Amino acid replacements in a minibinder designed against a glutaredoxin

The target is a glutaredoxin from Kushneria.

Target sequence: MQDNMDQVVRTPQEQADVDQQCRNLALYEYESCPFCRRVLHEIERLSLNIELRNTREDPTAREELREGGGRTTVPCLRITQETGGAHWMYESADIAAWLRQQFG

Starting binder sequence: DRFEELARAFRRYLRRADVYSPEDEAEIRRLLEANPGREEGVQALVDFLQEKMPDVSPRDAREFVEEEFQ

Here is the predicted structure of the unmutated complex.
């Protein structure tokens, strides 16, 4: 696994802007899932503060994932739209790439 | 050698996900023997992994299998 990329460091103002953008994001995951860990590593490397929804420990999170996204596979990133709906992004590689593009 | 490394990787992963069964390594061997081509062997193990763990996507499952197959 490629996990030795440099950590992103930002000015306090830039980090505050990023933190605000991340309030629209939630990652559905569980800690023992290797593909979830790929995304969690990117979140740490990109210095992001994203809500974690544990689908193994919290049945409400699993049901949210099933009803909202249509599948219970993890990881899945929920991206809340300004219009009130949400985009549910599955696939660990896609999520990691999207995060890098948005916040890298 | 290849089978042993593959079985070890599957055992580690399935145990971590708390779905490991003692019969899993024998099933993996059976699947590889029944599907001797590289591509069909990979697909058989992807299907096996997804039966054990329906919350893993097909794309992630295939990546895991292909990485361990070599």
């Amino acid at each position: 696994m490629q996990d030795n990329m440099d950590q992103v460091v930002r000015t306090p103002q830039e980090q505050a802007d990023v933190d605000q953008q991340c309030r629209n994001l939630a990652l559905y995951e569980y800690e023992s899932c290797p593909f979830c860990r790929r995304v969690l590593h990117e979140i740490e490397r990109l210095s992001l503060n994203i809500e974690l929804r544990n689908t193994r420990e919290d049945p409400t999170a699993r049901e949210e994932l099933r009803e909202g996204g249509g599948r219970t596979t993890v990881p899945c990133l929920r991206i809340t739209q300004e219009t009130g709906g949400a985009h549910w992004m599955y696939e660990s590689a896609d999520i990691a790439a999207w995060l890098r593009q948005q916040f890298g | 050698d290849r089978f042993e490394e593959l079985a070890r990787a599957f055992r580690r992963y399935l145990r971590r996900a708390d779905v490991y069964s003692p019969e899993d390594e024998a099933e993996i061997r059976r699947l590889l023997e029944a599907n001797p081509g590289r591509e069909e062997g990979v697909q058989a193990l992807v299907d096996f992994l997804q039966e054990k763990m329906p919350d893993v996507s097909p794309r992630d499952a295939r990546e895991f299998v292909e990485e361990e197959f070599q």

All structures here are computed, not measured, and so is every judgment of whether a change strengthens, weakens or preserves binding.

The first mutant has asparagine in place of Val56, leucine in place of Arg59 and leucine in place of Phe64, which likely makes it a looser binder than the starting design, the initial template. It cannot be placed reliably on the target. In the template, binder Arg59 forms a salt bridge with target Asp94, and binder Phe64 rests on target Phe35. Losing that charge and that ring may both matter. The template stays.

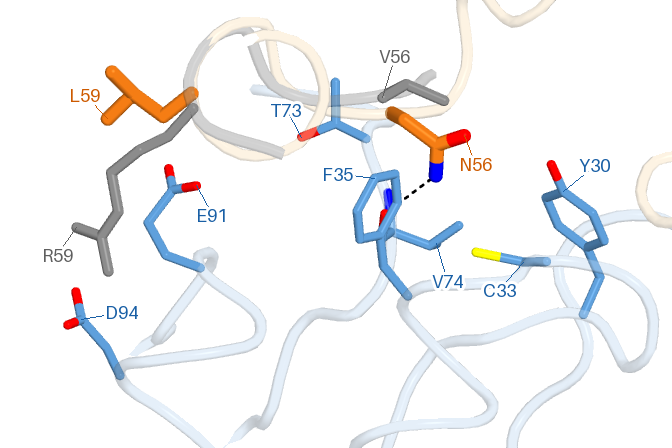
Asparagine in place of Val56 and leucine in place of Arg59 near target Phe35, Thr73, Glu91 and Asp94, with old side chains gray, new ones orange and target residues blue. Only one of the repeated predictions is pictured each time, with dashes for its possible hydrogen bonds; the text counts only contacts that most of the models share.

Between the template and a variant with leucine in place of Tyr13, serine in place of Val56 and tryptophan in place of Phe64, the predicted better binder is the variant, by far. Leu13, in the binder's first helix, still lies against target Pro34, and Trp64, in the fourth, against target Phe35. In the binder loop, Ser56 meets Phe35, whereas valine only grazed target Thr73. Binder Met53 now reaches Pro34 and Phe35, and binder Asp55 pairs with target Arg62. The gain may reflect a closer fit around this nonpolar patch, though no single replacement can be credited. This mutant becomes the template.

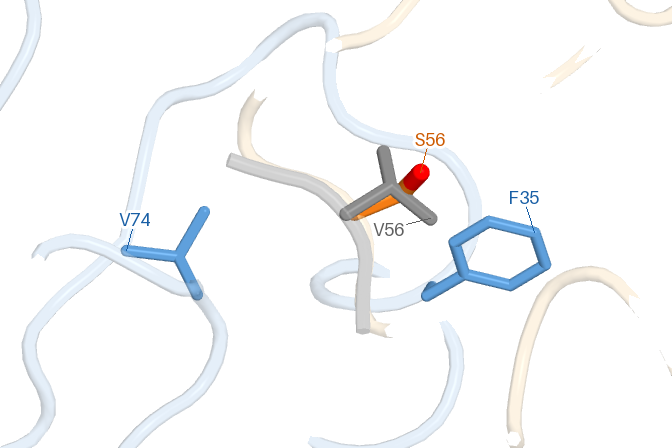
Serine in place of Val56, with target Phe35 and Val74.

When introduced into this binder, serine in place of Asp55 and serine in place of Ala61 are predicted to impair binding. Binder position 55 keeps its backbone hydrogen bond to target Val74 but loses the salt bridge to Arg62 and a hydrogen bond to Thr72. Binder Ser61, like alanine, hardly reaches target Phe35. The missing carboxylate is a plausible cause, and the template is kept.

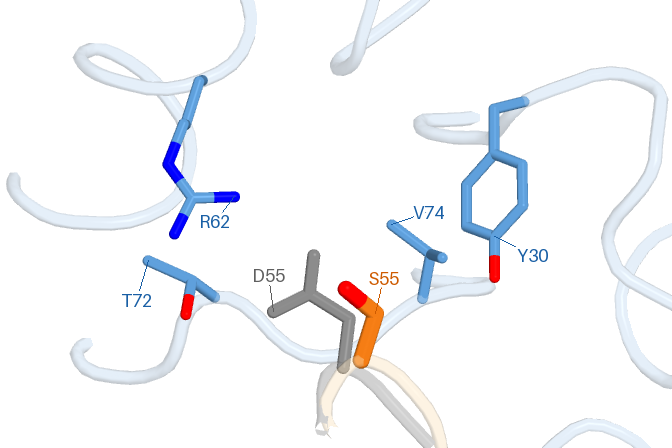
Serine in place of Asp55, with target Tyr30, Arg62, Thr72 and Val74.

With serine in place of Asp1 and glutamate in place of Asp18, the binder's modelled grip is tighter than before. Its first residue has no lasting target contact in either form. At binder loop position 18, aspartate's salt bridge to target Arg56 gives way to the longer glutamate lying against target Ser32. That exchange does not obviously explain the gain. Both replacements pass into the template.

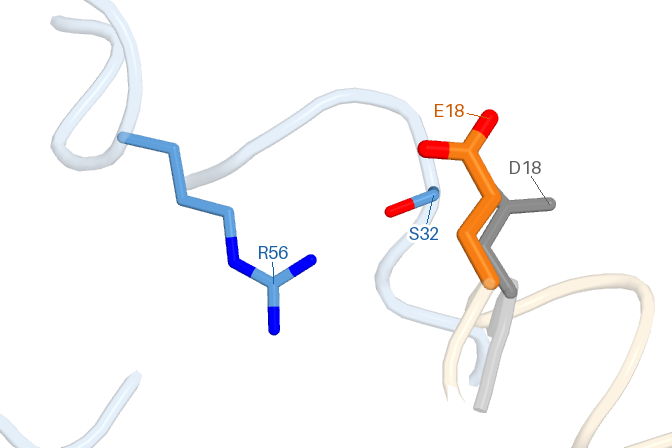
Glutamate in place of Asp18, with target Ser32 and Arg56.

Tyrosine in place of Arg59, arginine in place of Asp60 and glycine in place of Glu63 likely make a much looser binder. No dependable binding position emerges. In the template, these fourth-helix residues provide a salt bridge to target Asp94, a hydrogen bond to Ser92 and a salt bridge to Arg38, respectively. All are altered at once, and glycine may also weaken the helix. The mutant is dropped.

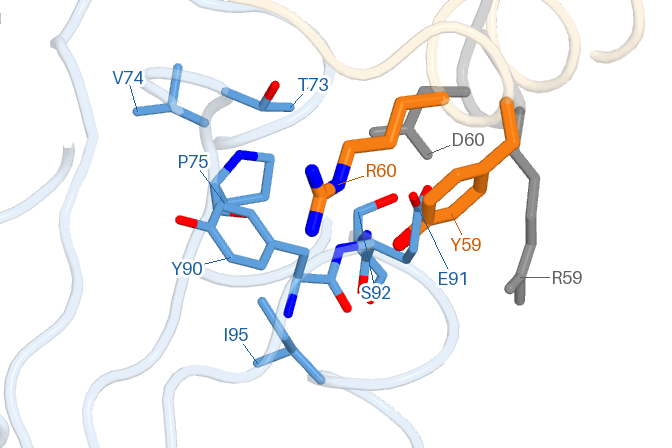
Arginine in place of Asp60 and tyrosine in place of Arg59, overlaid on the template's pose near target Val74, Glu91 and Ser92.

Of the template and the variant with isoleucine in place of Leu13 and leucine in place of Ala61, the variant is computed to bind better. Binder Ile13 touches target Phe35 as well as Pro34, and binder Leu61 settles against the Phe35 ring that alanine scarcely reached. Fuller nonpolar cover of the ring may outweigh the accompanying losses: binder Met53 leaves Phe35, and binder Glu63 no longer pairs with target Arg38. This mutant is the new template.

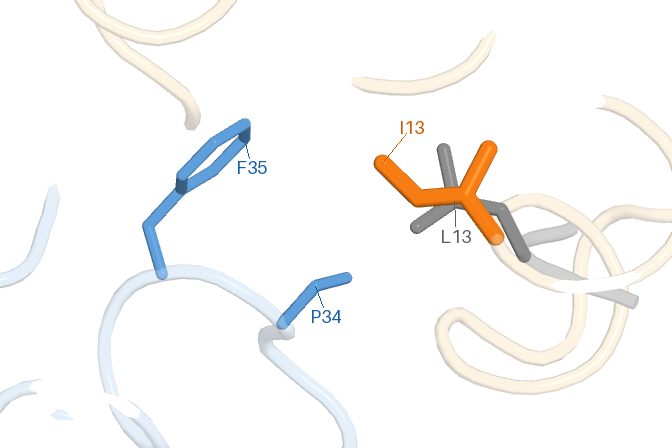
Isoleucine in place of Leu13, with target Pro34 and Phe35.

Introducing threonine in place of each of Arg16, Ala17 and Ser56 is expected to impair binding severely. Binder Arg16 lay against target Pro34 and Arg37, despite the latter's like charge, whereas Thr16 makes a backbone hydrogen bond to target Ser32. Binder residues 17 and 53 also lose Pro34, while binder Thr56 keeps target Phe35. Uncovering the proline probably contributes to the decline. The template stands.

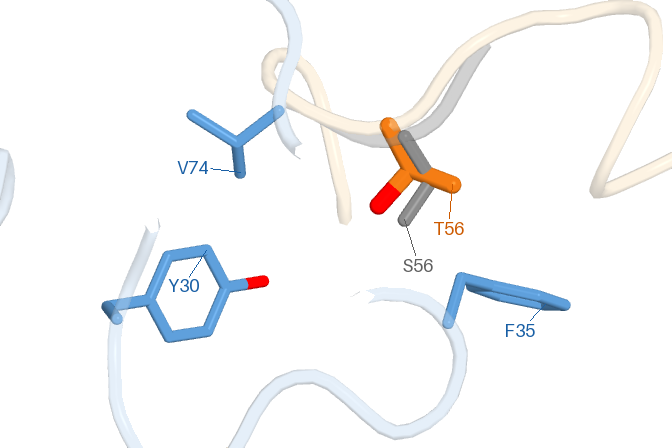
Threonine in place of Ser56, with target Tyr30, Phe35 and Val74.

The variant with aspartate in place of Glu18 and valine in place of Ser56 has a far looser predicted grip. Both replacements restore starting residues. Binder Asp18 loses target Ser32 without recovering its earlier salt bridge, and binder Val56 still touches target Phe35. Valine, like threonine, branches close to the backbone and might suit this loop poorly, but neither is tested alone. The template is retained.

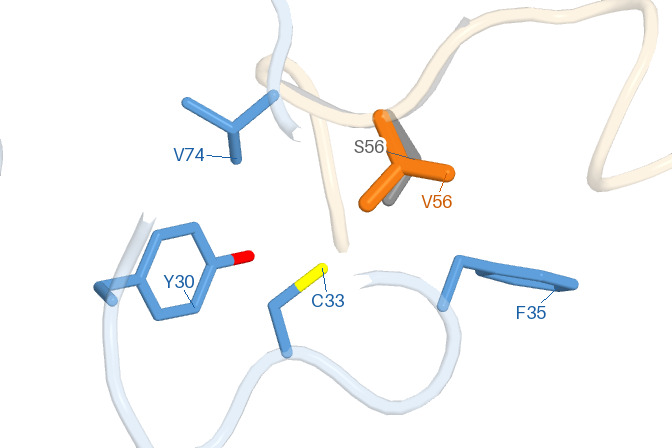
Valine in place of Ser56, with target Tyr30, Cys33, Phe35 and Val74.

Arginine in place of Glu18 and glutamate in place of Asp55 likely leave the binder neither appreciably tighter nor looser. Binder Arg18 keeps the contact with target Ser32, suggesting that length matters more there than charge. In the template, binder Asp55 now pairs with target Arg56 as well as Arg62. Glutamate keeps Arg56 and the Val74 backbone bond, and gives up Arg62 while gaining target Tyr30, perhaps an even trade. The template does not change.

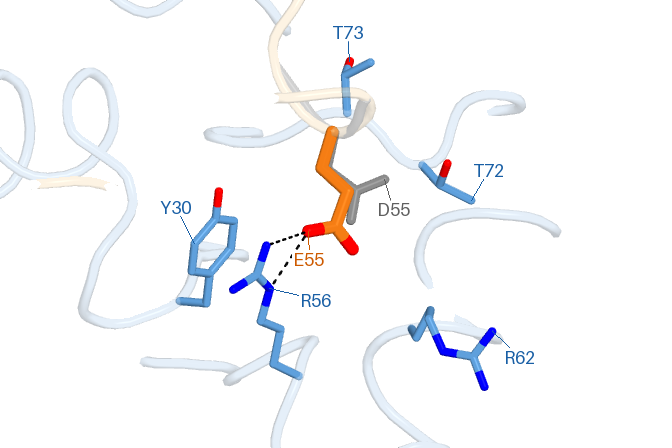
Glutamate in place of Asp55, with target Tyr30, Arg56 and Arg62.

Between the template and the variant with valine in place of Ile13 and histidine in place of Arg59, the predicted better binder is the template, which stays. The smaller Val13 touches target Pro34 but falls short of Phe35. Binder His59, shorter than arginine and mostly uncharged, stays against target Glu91 but forms no salt bridge with Asp94. Either loss could be responsible, and the return of binder Glu63 to target Arg38 does not appear to compensate.

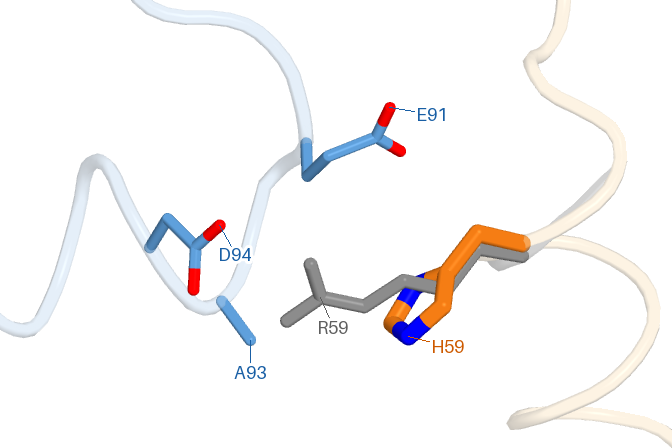
Histidine in place of Arg59, with target Glu91, Ala93 and Asp94.

When introduced together, tyrosine in place of Ile13, alanine in place of Leu61 and tyrosine in place of Trp64 greatly impair modelled binding. Binder Tyr13 still meets target Pro34 and Phe35, but the smaller residues at binder positions 61 and 64 only brush Phe35. New salt bridges, from binder Glu18 to target Arg56 and binder Glu63 to target Arg38, seem a poor substitute for burying the ring. The mutant is set aside.

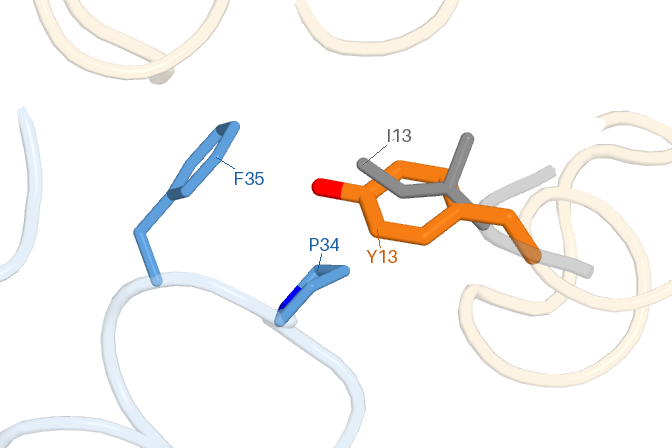
Tyrosine in place of Ile13, with target Pro34 and Phe35.

With histidine in place of Ala17 and leucine in place of Asp60, the expected grip is much looser than before. How this mutant would sit on the target is uncertain. In the template, binder Ala17 adjoins target Pro34, while binder Asp60 touches target Phe35 and hydrogen-bonds to Ser92, including its backbone. Leucine's side chain cannot make such bonds, which may cost more than is gained by removing a negative charge near target Glu91. The template remains.

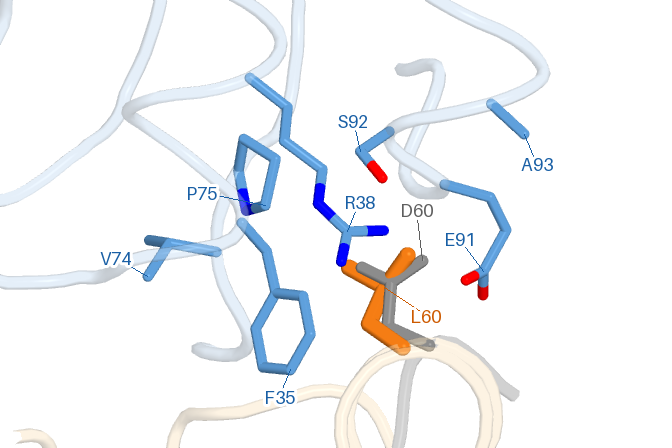
Leucine in place of Asp60, with target Phe35, Glu91 and Ser92.

Glutamate in place of Arg16, methionine in place of Asp55 and threonine in place of Asp60 likely make the binder far looser. Again no trustworthy complex is obtained. Binder Glu16 could in principle complement target Arg37, but any benefit may be swamped by removing the aspartates that engage target Arg56, Arg62 and Ser92. Nothing is carried forward.

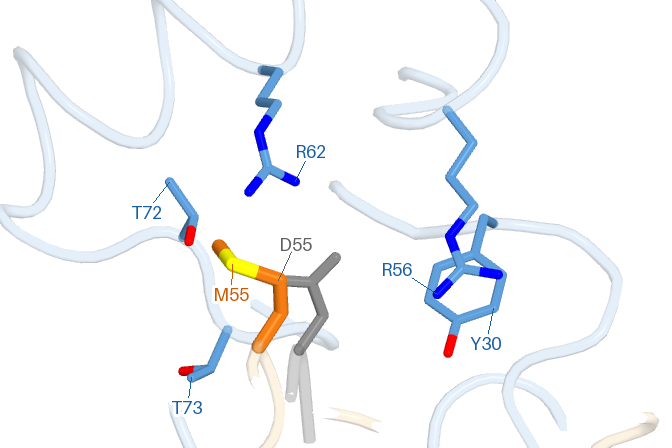
Methionine in place of Asp55, overlaid on the template's pose near target Tyr30, Arg56 and Arg62.

Of the template and the variant with methionine in place of Ile13 and alanine in place of Leu61, the template is computed to bind better and is kept. Binder Met13 preserves contact with target Pro34 and Phe35, whereas binder Ala61 again only grazes Phe35. This points tentatively to the lost leucine, although flexible methionine may also fit less snugly than isoleucine.

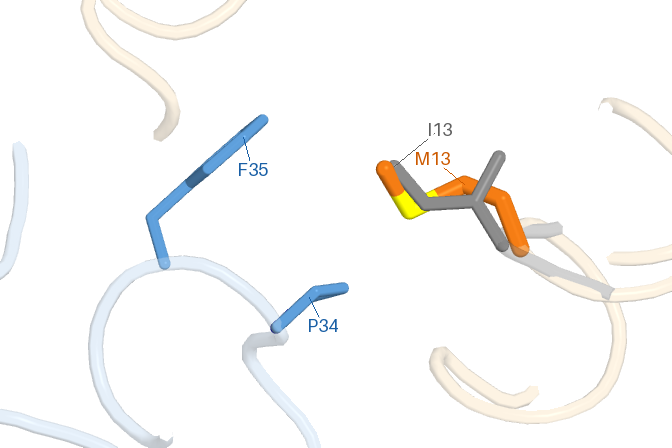
Methionine in place of Ile13, with target Pro34 and Phe35.

Serine in place of Glu18 and asparagine in place of Arg59 are predicted to impair binding sharply. Binder Ser18 has no persistent target contact, so the touch on target Ser32 is gone. Neutral Asn59 of the binder remains against target Glu91 but, like histidine, lacks the salt bridge to Asp94. Both positions appear to favor longer side chains. The template stays.

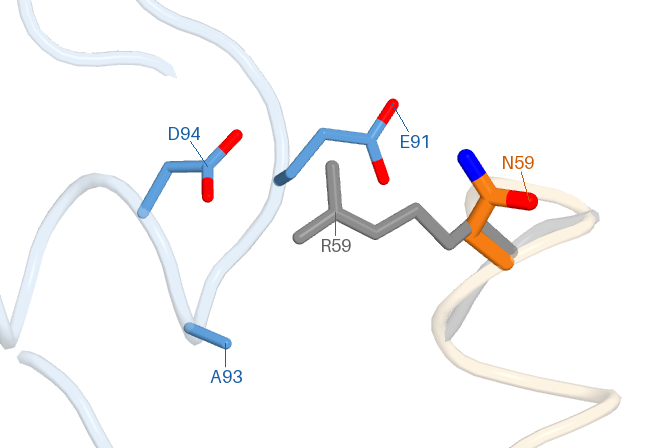
Asparagine in place of Arg59, with target Glu91, Ala93 and Asp94.

The variant with tyrosine in place of Ala17, glutamine in place of Asp55 and tyrosine in place of Asp60 has a far looser modelled grip. It finds no reliable position on the target. Bulky rings may crowd target Pro34 and Ser92, and glutamine lacks the charge to pair with target Arg56 and Arg62. Every mutant altering binder Asp60 has left the pose uncertain, though always alongside other replacements. The template is unchanged.

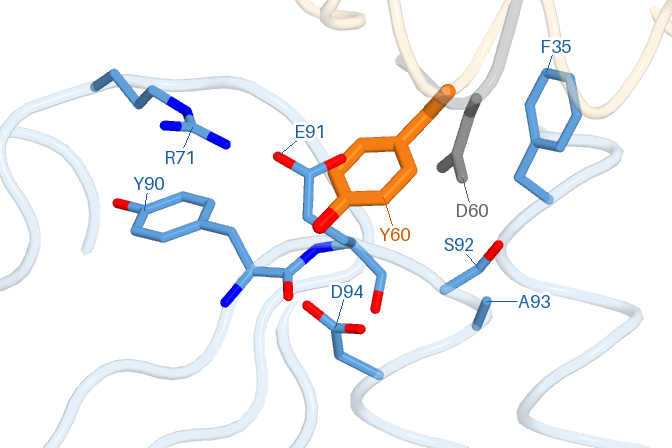
Tyrosine in place of Asp60, overlaid on the template's pose near target Phe35, Glu91 and Ser92.

Arginine in place of Glu5 and leucine in place of Tyr20 likely make a much looser binder. Neither binder position, in the first helix and the following loop respectively, contacts the target steadily before or after. Binder Ile13 loses target Pro34 while binder Trp64 gains it, hinting at an indirect shift, but the contacts do not explain so large a drop. The mutant is discarded.

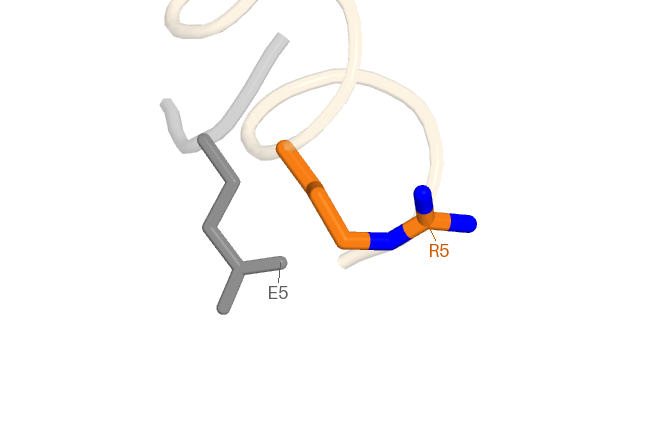
Arginine in place of Glu5, with no target residue close enough to be drawn.

Between the template and the variant with histidine in place of Ala17, asparagine in place of Glu18 and glutamine in place of Asp55, the predicted better binder is the template, by a wide margin. Binder His17 keeps target Pro34 and adds packing and a hydrogen bond with Tyr30. However, binder Asn18 loses target Ser32, and binder Gln55 retains only the Val74 backbone bond. The missing salt bridges to target Arg56 and Arg62 plausibly outweigh the additions, so the template stays.

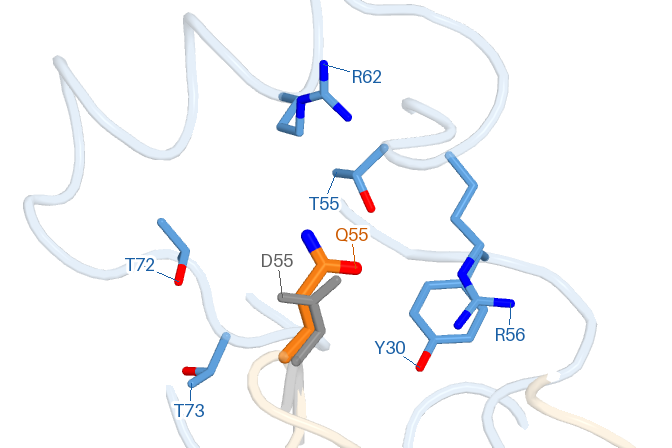
Glutamine in place of Asp55, with target Tyr30, Arg56 and Arg62.

When introduced into this binder, threonine in place of Ile13 and phenylalanine in place of Met53 are expected to impair binding. Binder Thr13, like valine, touches target Pro34 but misses Phe35. Binder Phe53 keeps methionine's contact with Pro34, yet binder Ala17 loses Pro34 and binder Glu18 loses target Ser32. The first helix and its loop may sit less closely on the target. The template is retained.

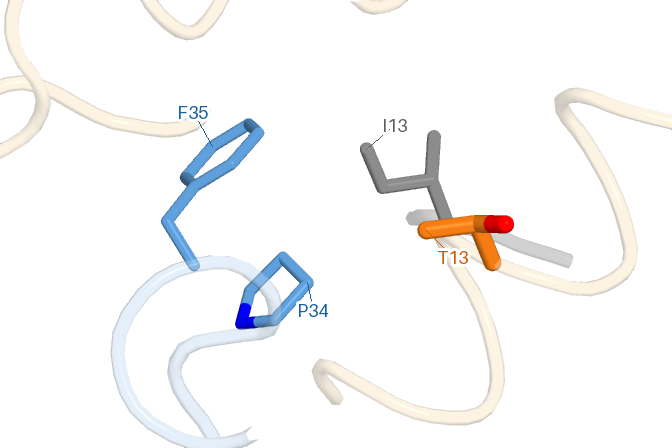
Threonine in place of Ile13, with target Pro34 and Phe35.

The best design overall is therefore the template carrying Ser1, Ile13, Glu18, Ser56, Leu61 and Trp64. It has a confidently modelled interface and is predicted to bind far better than the starting design.

Final binder sequence: SRFEELARAFRRILRRAEVYSPEDEAEIRRLLEANPGREEGVQALVDFLQEKMPDSSPRDLREWVEEEFQ

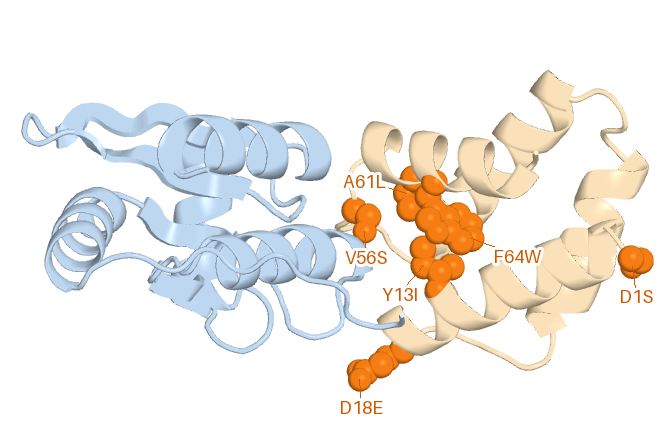
The whole final complex, with the target pale blue, the binder pale orange and side chains that differ from the start as orange spheres.

The predictions favor a binder that closely covers target Pro34 and Phe35. Phe35 is best served by sizeable nonpolar side chains at binder positions 13, 61 and 64, here isoleucine, leucine and tryptophan, with a small serine at 56. Binder Ile13, Arg16, Ala17 and Met53 surround Pro34. Around this patch, the predictions favor an acidic residue at binder position 55 facing target Arg56 and Arg62, arginine at 59 for target Asp94, aspartate at 60 for target Ser92, and a long side chain at 18 for target Ser32. Binder Ser57 keeps a hydrogen bond to target Glu91 in the final design, but is never varied.

Because replacements always come in groups, each preference is an inference. The predictions disfavor shrinking binder residues 13, 18, 61 or 64, neutralizing 55 or 59, replacing Asp60, and putting a branched residue at 56. They also argue against trading cover of target Phe35 for a salt bridge to Arg38, and against assuming that binder positions without target contacts can be changed freely.